The target is an anti-sigma factor antagonist from Aliidiomarina.

Target sequence: MSLTTEYANEGKQFIIHVSGRFDFSRVQEFRKSYDGMKESVRQVVIDFRKTEYIDSSGLGMLLNMRKSLGVDGRSYYLINCTASVRKVLDISRFDKLFVID

Starting nanobody, numbered sequentially along its chain: QVQLVESGGGLVQAGGSLRLSCAASERTLSEYNMGWFRQAPGKEREFVAAIRAKSGSTDYADSVKGRFTISRDNNKNTISLQMNSLKPEDTAVYYCAATRGRTALRLIVLYDHWGQGTQVTVSS

Modelled complex:
């Protein structure tokens, strides 16, 4: 399984674990991963520990998620980035919209 | 390797106070961001408080803000949680946790080292 989800912190944190490539081939799977996310969620976390590739489609997928789920009372995190993924995020100034940890 | 041991748990009446302590046996905690988490019966583990290694700045869950205080004592190599105005809903196993190189200290997934926990029971 290349994409999994879990809740933490009494339903206040929602984590999406991504492995492999984060590109347009994953758009439907990623979009479905946060369908029905609980209203209680205050931190949305994308865990890139096993992600070795991200491109402009992947960046767009993150932006669409943030727009869809909203920013009122919610914060967005990208964690455990590999060096290559982090470089793409840094060049694209994603630190303005996501906490990169 | 960081081995964390909590102490100071016990039974207390509502409105009372307890002070929890967390110590490490092999490594200094001064370089670690530290957090306290708790798990009530039948519930998931939840964030309580955190303190940063360098700045010493603190963060608290809304449910404990104003009642609980996290502090660091580098001379004793301990982290403490002063818990005042305790309520029955504060009853839980309290865990000390540590991580390095992280900024988002509310995120449970970022903590690498955990203690075994200490029981706090608040009677009405």
């Amino acid at each position: 399984m290349s994409l999994t989800t879990e809740y933490a912190n009494e339903g206040k944190q929602f984590i999406i674990h991504v492995s492999g490539r984060f590109d347009f081939s994953r758009v439907q799977e990623f979009r479905k991963s946060y369908d029905g996310m609980k209203e209680s969620v205050r931190q949305v976390v994308i865990d890139f520990r096993k992600t070795e590739y991200i491109d402009s489609s992947g960046l767009g997928m993150l932006l669409n998620m943030r727009k869809s789920l909203g920013v009122d009372g919610r914060s967005y995190y990208l964690i455990n980035c590999t060096a290559s993924v982090r470089k793409v995020l840094d060049i694209s100034r994603f630190d303005k919209l996501f906490v990169i940890d | 390797q960081v081995q964390l041991v909590e102490s100071g748990g016990g039974l207390v009446q509502a409105g009372g106070s307890l002070r929890l302590s967390c110590a490490a046996s092999e490594r200094t905690l001064s370089e670690y961001n530290m957090g306290w988490f708790r798990q009530a019966p039948g519930k998931e583990r939840e964030f309580v408080a955190a303190i940063r290694a360098k700045s010493g700045s603190t963060d608290y869950a809304d449910s404990v803000k104003g009642r609980f205080t996290i502090s660091r004592d580098n001379n004793k190599n301990t982290i403490s949680l002063q818990m005042n105005s305790l309520k029955p809903e504060d009853t839980a196993v309290y865990y000390c946790a540590a991580t390095r190189g992280r900024t988002a200290l509310r995120l449970i997934v970022l903590y690498d080292h955990w203690g075994q926990g200490t029981q706090v029971t608040v009677s009405s």

Every structure and every effect on binding described here is predicted by computation, and none is measured.

The first mutant carries A104L in the nanobody's CDR3. The original alanine rests against target Y77, and its backbone forms a hydrogen bond with target D101. The replacement is predicted to be very harmful. The mutant has no reliable binding pose, which suggests that a branched hydrocarbon side chain is hard to accommodate beside these strand residues.

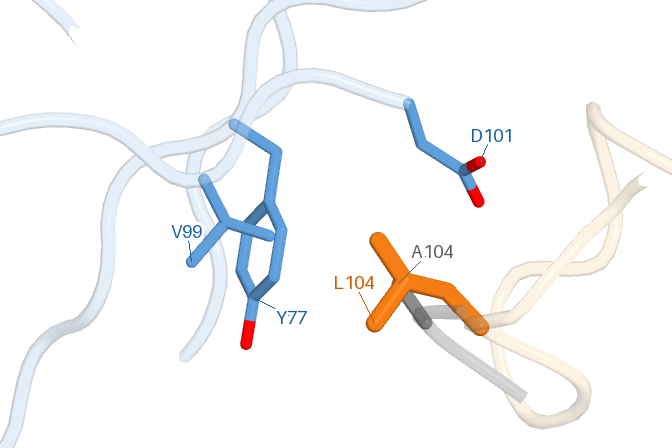
A104L beside target Y77, V99 and D101, with the old side chain in gray, the new one in orange and target residues in blue. The close-ups each come from a single predicted structure, whose polar contacts are dashed; the discussion ignores those that don't recur across predictions.

T103D alters the neighboring CDR3 threonine, which hydrogen-bonds to target D101 through both backbone and side chain. Predicted binding is much weaker than for the parent, the best design so far. The aspartate keeps the backbone bond but brings its negative charge close to that of D101, and repulsion is the likely cause.

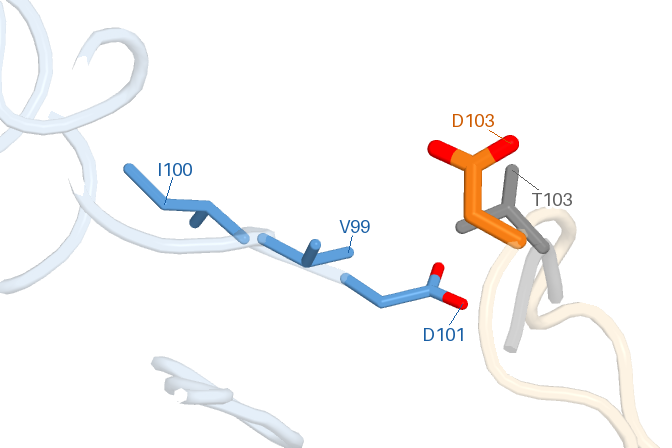
T103D with target V99, I100 and D101.

In R106Q, the CDR3 residue replaced is an arginine whose backbone bonds to target Q13. The change is predicted to be harmless, but brings no gain, and the parent stays. Glutamine preserves the backbone bond and adds a hydrogen bond to target Y77. The positive charge appears dispensable, and an extra polar contact is evidently no guarantee of improvement.

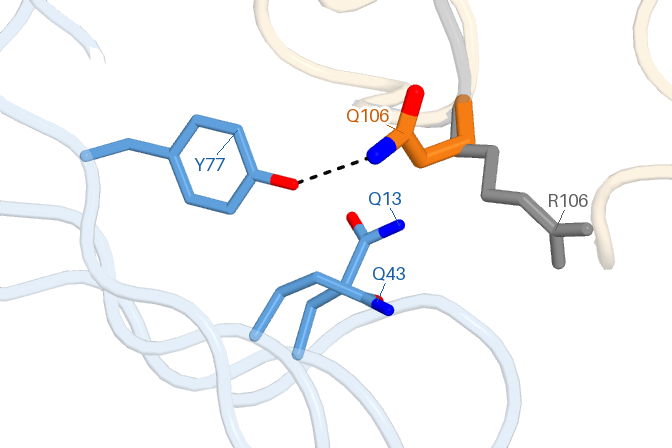
R106Q with target Q13, Q43 and Y77.

A104Y puts an aromatic ring in place of the alanine that lies against target Y77 and bonds to D101. This mutant underperforms badly in silico, and no dependable complex emerges. Tyrosine can stack with another ring when there is room, but here its bulk probably keeps the loop from settling.

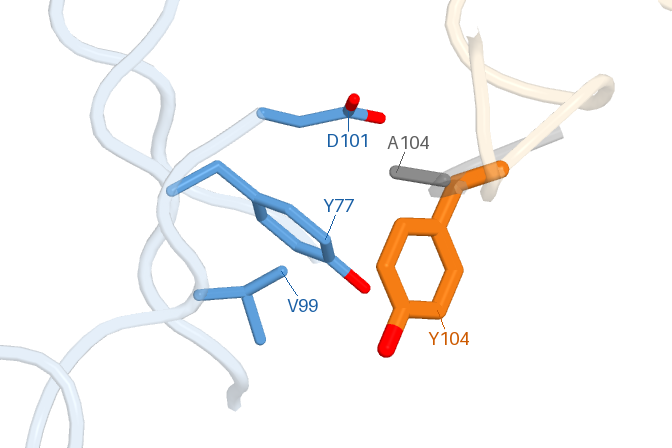
A104Y with target Y77, V99 and D101.

R106N substitutes a short amide for the arginine, whose only bond is from its backbone to target Q13. The mutant is expected to be a stronger binder and becomes the parent. Asparagine retains that bond and forms another with target Q43, while the nanobody's framework residue E44 gains contact with target Y7. Asparagine is one methylene shorter than glutamine, which may place its amide at a better distance for pairing with Q43.

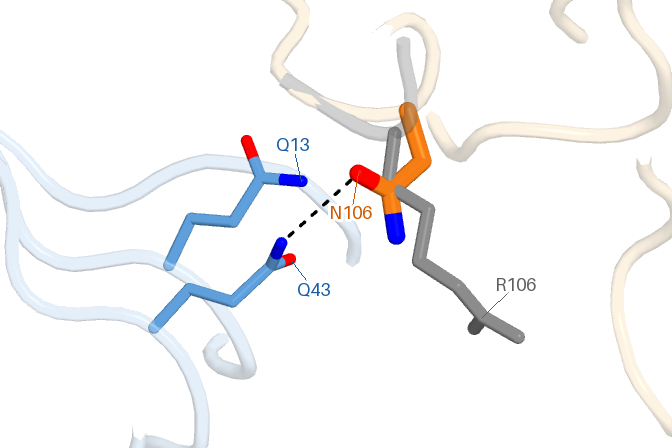
R106N with target Q13 and Q43.

L107I changes a CDR3 leucine that nestles among target Q13, Q43, V45 and Y77. It is predicted to weaken binding and is set aside. Isoleucine still touches V45 and Y77 but reaches neither glutamine. The framework contacts shift too: nanobody K43 and E44 give up interactions with target E10, and nanobody E46 brings its like charge near that glutamate. Branching closer to the backbone seems to cover less of the surface that leucine fills.

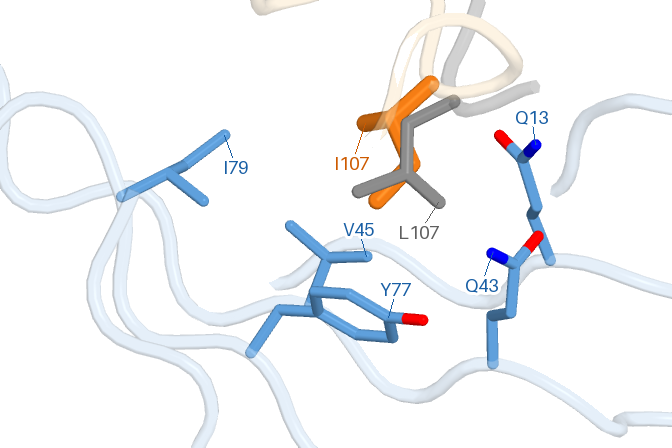
L107I with target Q13, Q43, V45, Y77 and I79.

A104S adds a hydroxyl to the alanine next to target Y77 and D101. The replacement is predicted to be helpful, and it joins R106N in the parent. Serine keeps the contact with Y77 and the backbone bond to D101, and its side chain now also bonds to D101. A hydroxyl is a good donor to a carboxylate, and serine probably succeeds by supplying one with very little added volume.

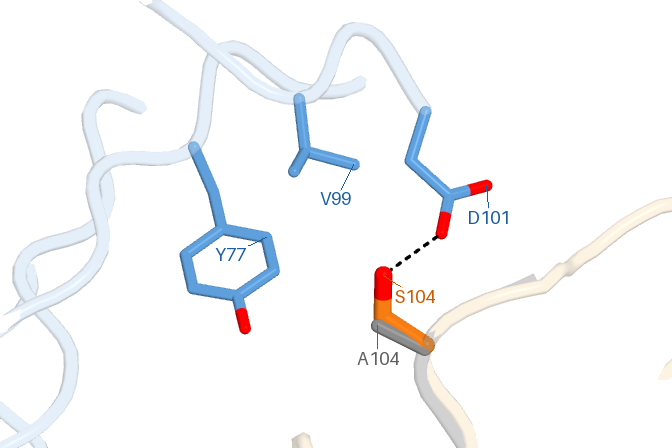
A104S with target Y77, V99 and D101.

S30R+S104L combines a replacement in CDR1, where S30 has no lasting contact with the target, with removal of the serine that touches target Y77 and bonds to D101. Predicted binding is far weaker, and the nanobody cannot be placed with confidence. The earlier result with leucine at 104 makes it the likelier cause, although a contribution from the arginine cannot be excluded.

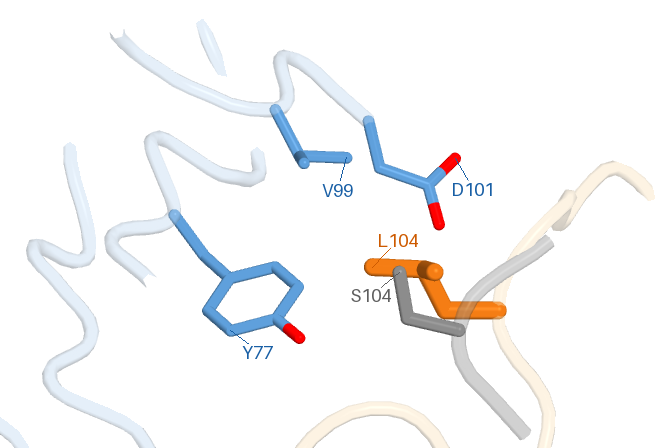
S104L, from S30R+S104L, with target Y77, V99 and D101.

A53S+S104A alters a CDR2 alanine that makes no steady target contact and strips the hydroxyl that bonds position 104 to target D101. The mutant underperforms the parent in silico. S53 remains out of steady contact. A104 keeps its backbone bond and its place against target Y77, but the side-chain bonds to D101 from both 104 and nanobody T103 disappear. This agrees with the earlier benefit of serine, though the paired replacements are not separated here.

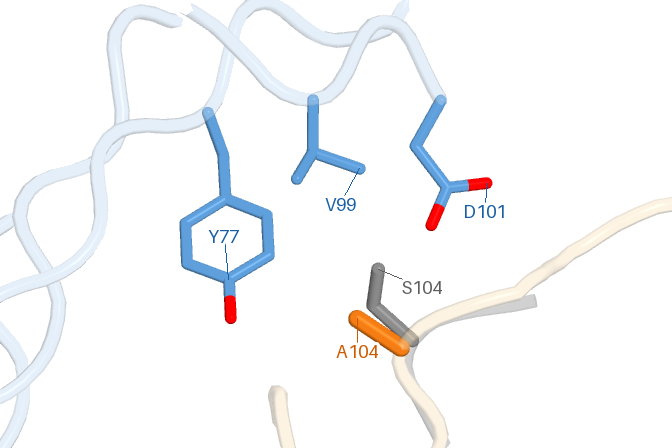
S104A, from A53S+S104A, with target Y77, V99 and D101.

L107I is now made in the parent that carries S104, where the leucine still touches target Q13, Q43, V45 and Y77. The mutant is expected to be a weaker binder. Isoleucine again holds only V45 and Y77, and the backbone of nanobody I108 loses its bond to target Q13. A looser fit around the target glutamines is a plausible explanation in both backgrounds.

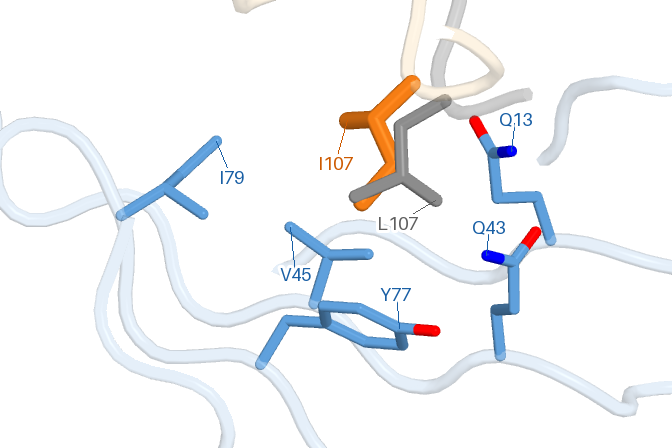
L107I in the S104 parent, with target Q13, Q43, V45, Y77 and I79.

L107I+V109H pairs the same leucine replacement with a change to a CDR3 valine that leans on target I79. Together they are predicted to strengthen binding, and both enter the parent. I107 touches target V45 and Y77 as before. H109 hydrogen-bonds to target E6 and lies against E6, I15 and H17, while its backbone bonds to target R49 and N80. The backbone of nanobody N106 also gains a bond to target N9.

Because L107I alone is unfavorable in this same parent, the gain can be traced to adding histidine. Its flat, polar ring probably suits a strand surface that mixes hydrocarbon with hydrogen-bonding groups. Whether it would do better still beside leucine at 107 is untested.

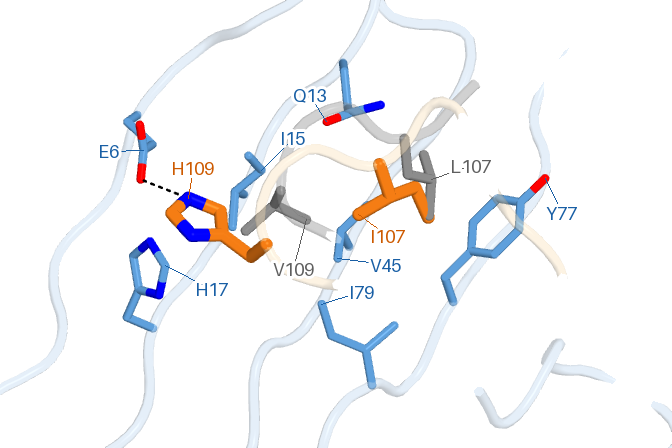
L107I+V109H with target E6, Q13, I15, H17, V45, Y77 and I79.

G101L+H109M replaces a CDR3 glycine that only grazes target D101, along with the histidine that engages target E6, I15, H17, R49 and N80. The pair is predicted to be very harmful, leaving no trustworthy pose. Methionine cannot reproduce the ring's hydrogen bonding, and leucine may forbid a backbone shape that glycine allows. Either could be responsible.

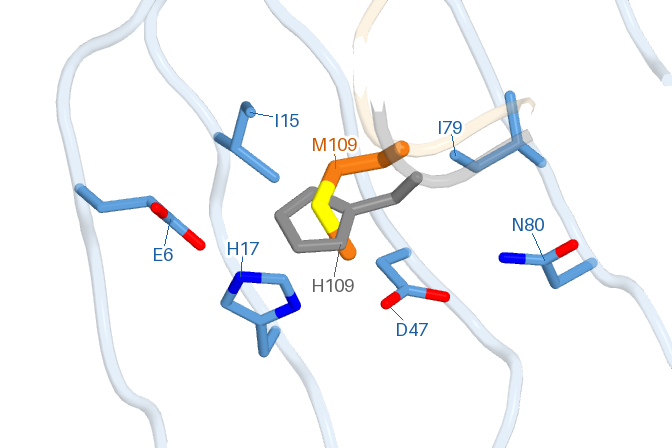
H109M, from G101L+H109M, with target E6, I15, H17, D47, I79 and N80.

L110N exchanges a CDR3 leucine, in contact with target I79 and D101, for a polar residue of similar size. Predicted binding is much weaker, and the model finds no convincing arrangement of the complex. An amide is a poor partner for the hydrocarbon of I79, so the leucine probably provides a hydrophobic anchor, and it may also support the fold of the loop.

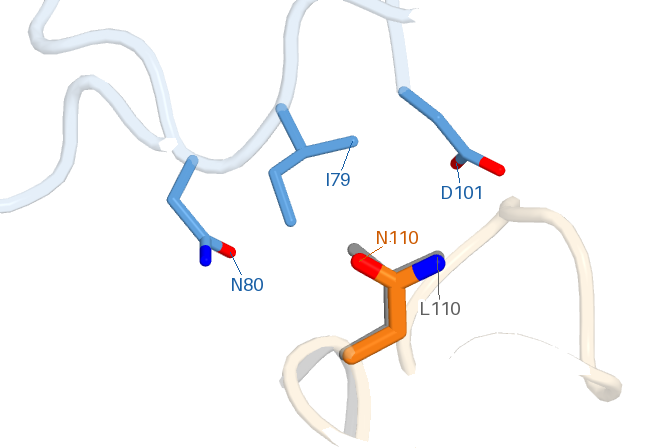
L110N overlaid on the parent's pose, with target I79, N80 and D101.

S104L is made alone in the current parent, replacing the serine that touches target Y77 and bonds to D101. The mutant underperforms badly in silico. Leucine contacts target Y77, V99 and D101 and keeps the backbone bond, but the side-chain bonds to D101 from 104 and nanobody T103 are lost. Since even alanine is preferred to leucine, bulk probably matters in addition to the missing hydroxyl.

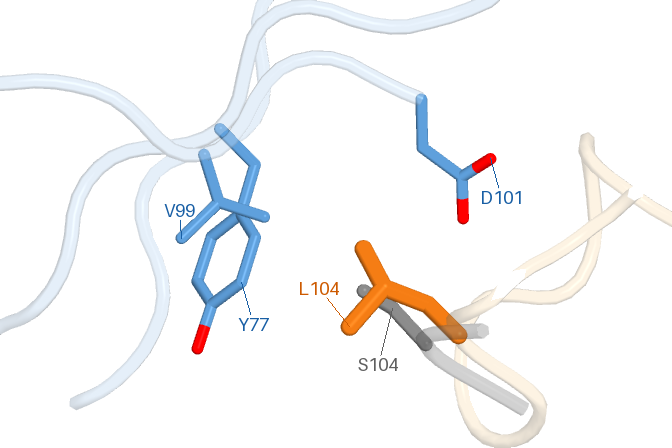
S104L with target Y77, V99 and D101.

I107H+I108L changes adjacent CDR3 isoleucines, the first resting on target V45 and Y77 and the second just brushing target Q13 and I15. The mutant is expected to be a far weaker binder, and its position on the target is uncertain. A polar ring may sit poorly on the nonpolar patch beneath 107, but the altered branching at 108 could also disturb the loop.

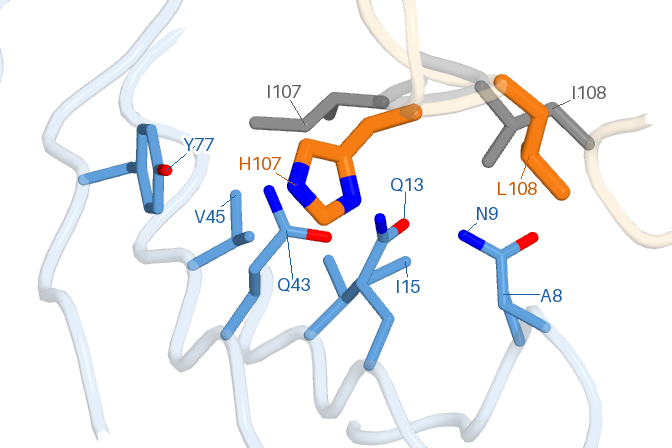
I107H+I108L overlaid on the parent's pose, with target N9, Q13, I15, V45 and Y77.

S104F places a phenyl ring where serine touches target Y77 and bonds to D101. It is predicted to weaken binding greatly. Phenylalanine contacts target Y77 and V99 and keeps the backbone bond, but the side-chain bonds to D101 from 104 and nanobody T103 are gone. As with leucine, added nonpolar contact does not appear to make up for disturbing the polar groups around D101.

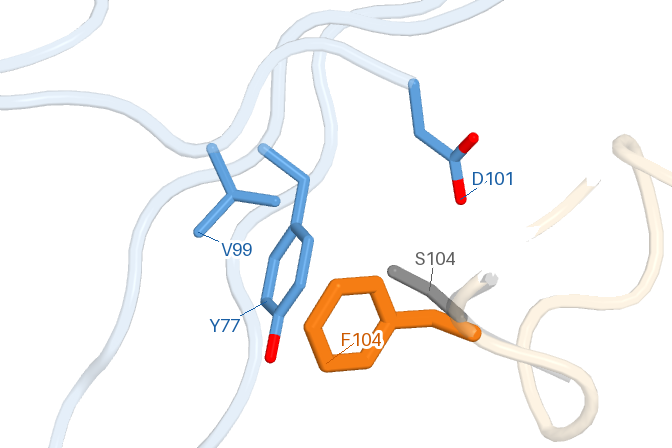
S104F with target Y77, V99 and D101.

N106A removes the amide that bonds to target Q43, at a position whose backbone bonds to target N9 and Q13. The replacement is predicted to be harmful. The backbone bonds survive, but the link to Q43 is lost, as is the close packing of nanobody H109 against target E6. This supports the idea that the asparagine side chain itself helps seat the loop.

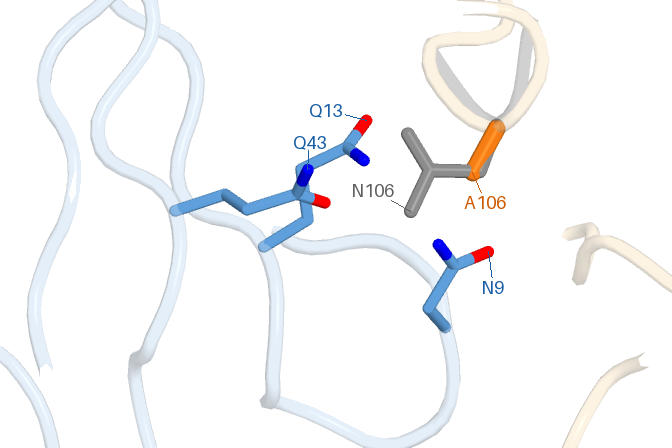
N106A with target N9, Q13 and Q43.

R102G+N106P replaces that asparagine together with a CDR3 arginine, which bonds to target N80 and the backbone of D101 while lying near the like charge of target R49. The mutant falls far below the parent in silico and yields no reliable pose. Glycine gives up the arginine's side-chain bonds, while proline lacks a backbone NH and restricts the loop's shape. Their separate effects are unknown.

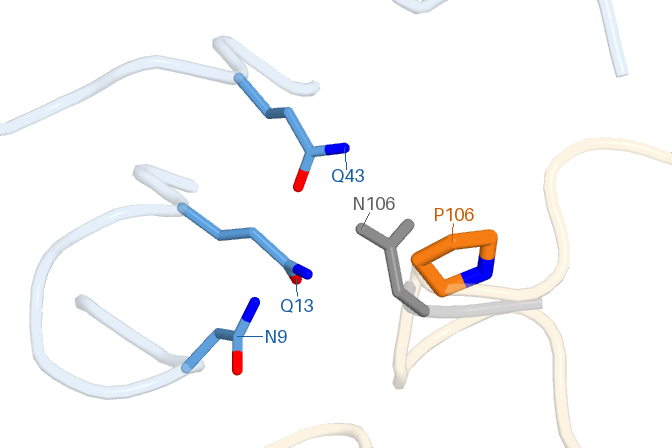
N106P, from R102G+N106P, with target N9, Q13 and Q43.

T103N puts an amide in place of the threonine whose backbone and hydroxyl both bond to target D101. Predicted binding is essentially unchanged, and the parent is retained. Asparagine keeps only the backbone bond, and nanobody R102 loses its bond to the backbone of D101. The hydroxyl thus seems dispensable, and the contrast with the similarly shaped aspartate points to charge as the trouble in T103D.

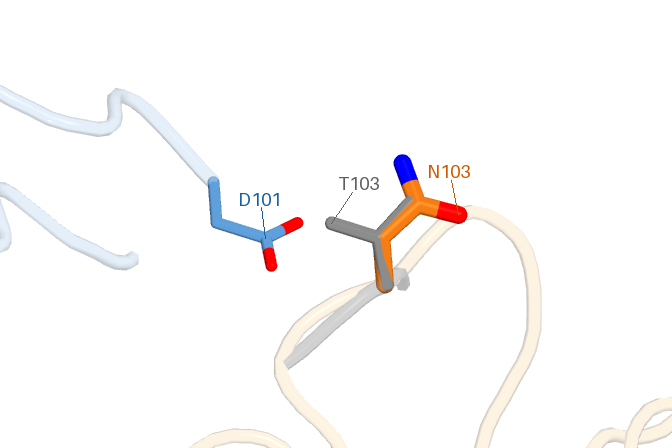
T103N with target D101.

The best design carries A104S+R106N+L107I+V109H. It has a confidently modelled interface and is expected to be a much stronger binder than the starting nanobody.

Final sequence: QVQLVESGGGLVQAGGSLRLSCAASERTLSEYNMGWFRQAPGKEREFVAAIRAKSGSTDYADSVKGRFTISRDNNKNTISLQMNSLKPEDTAVYYCAATRGRTSLNIIHLYDHWGQGTQVTVSS

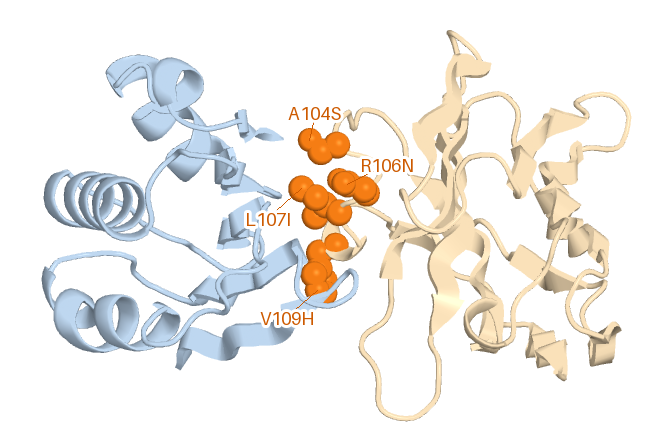
The final complex, with the target in pale blue, the nanobody in pale orange and the side chains that differ from the start as orange spheres.

The predictions favor a binder that lays CDR3 across the target's strands and secures it with backbone hydrogen bonds, while framework residues 44 to 47 meet target Y7 through E10. Near target D101, they favor a small hydrogen-bond donor, serine, at nanobody position 104 and a neutral polar residue, threonine or asparagine, at 103. The short amide of N106 suits target Q43, and the ring of H109 suits the mixed surface of target E6, I15 and H17. Aliphatic side chains are preferred at 107, over target V45 and Y77, and at 110, against target I79. Isoleucine at 107 is carried forward only in company with H109, and leucine is the better choice without it.

The predictions argue against bulk at 104, a negative charge at 103, loss of the amide at 106 and a polar replacement at 110. Nanobody G101, R102 and I108 are changed only within unfavorable pairs, so keeping them is prudent, although their individual importance is unresolved.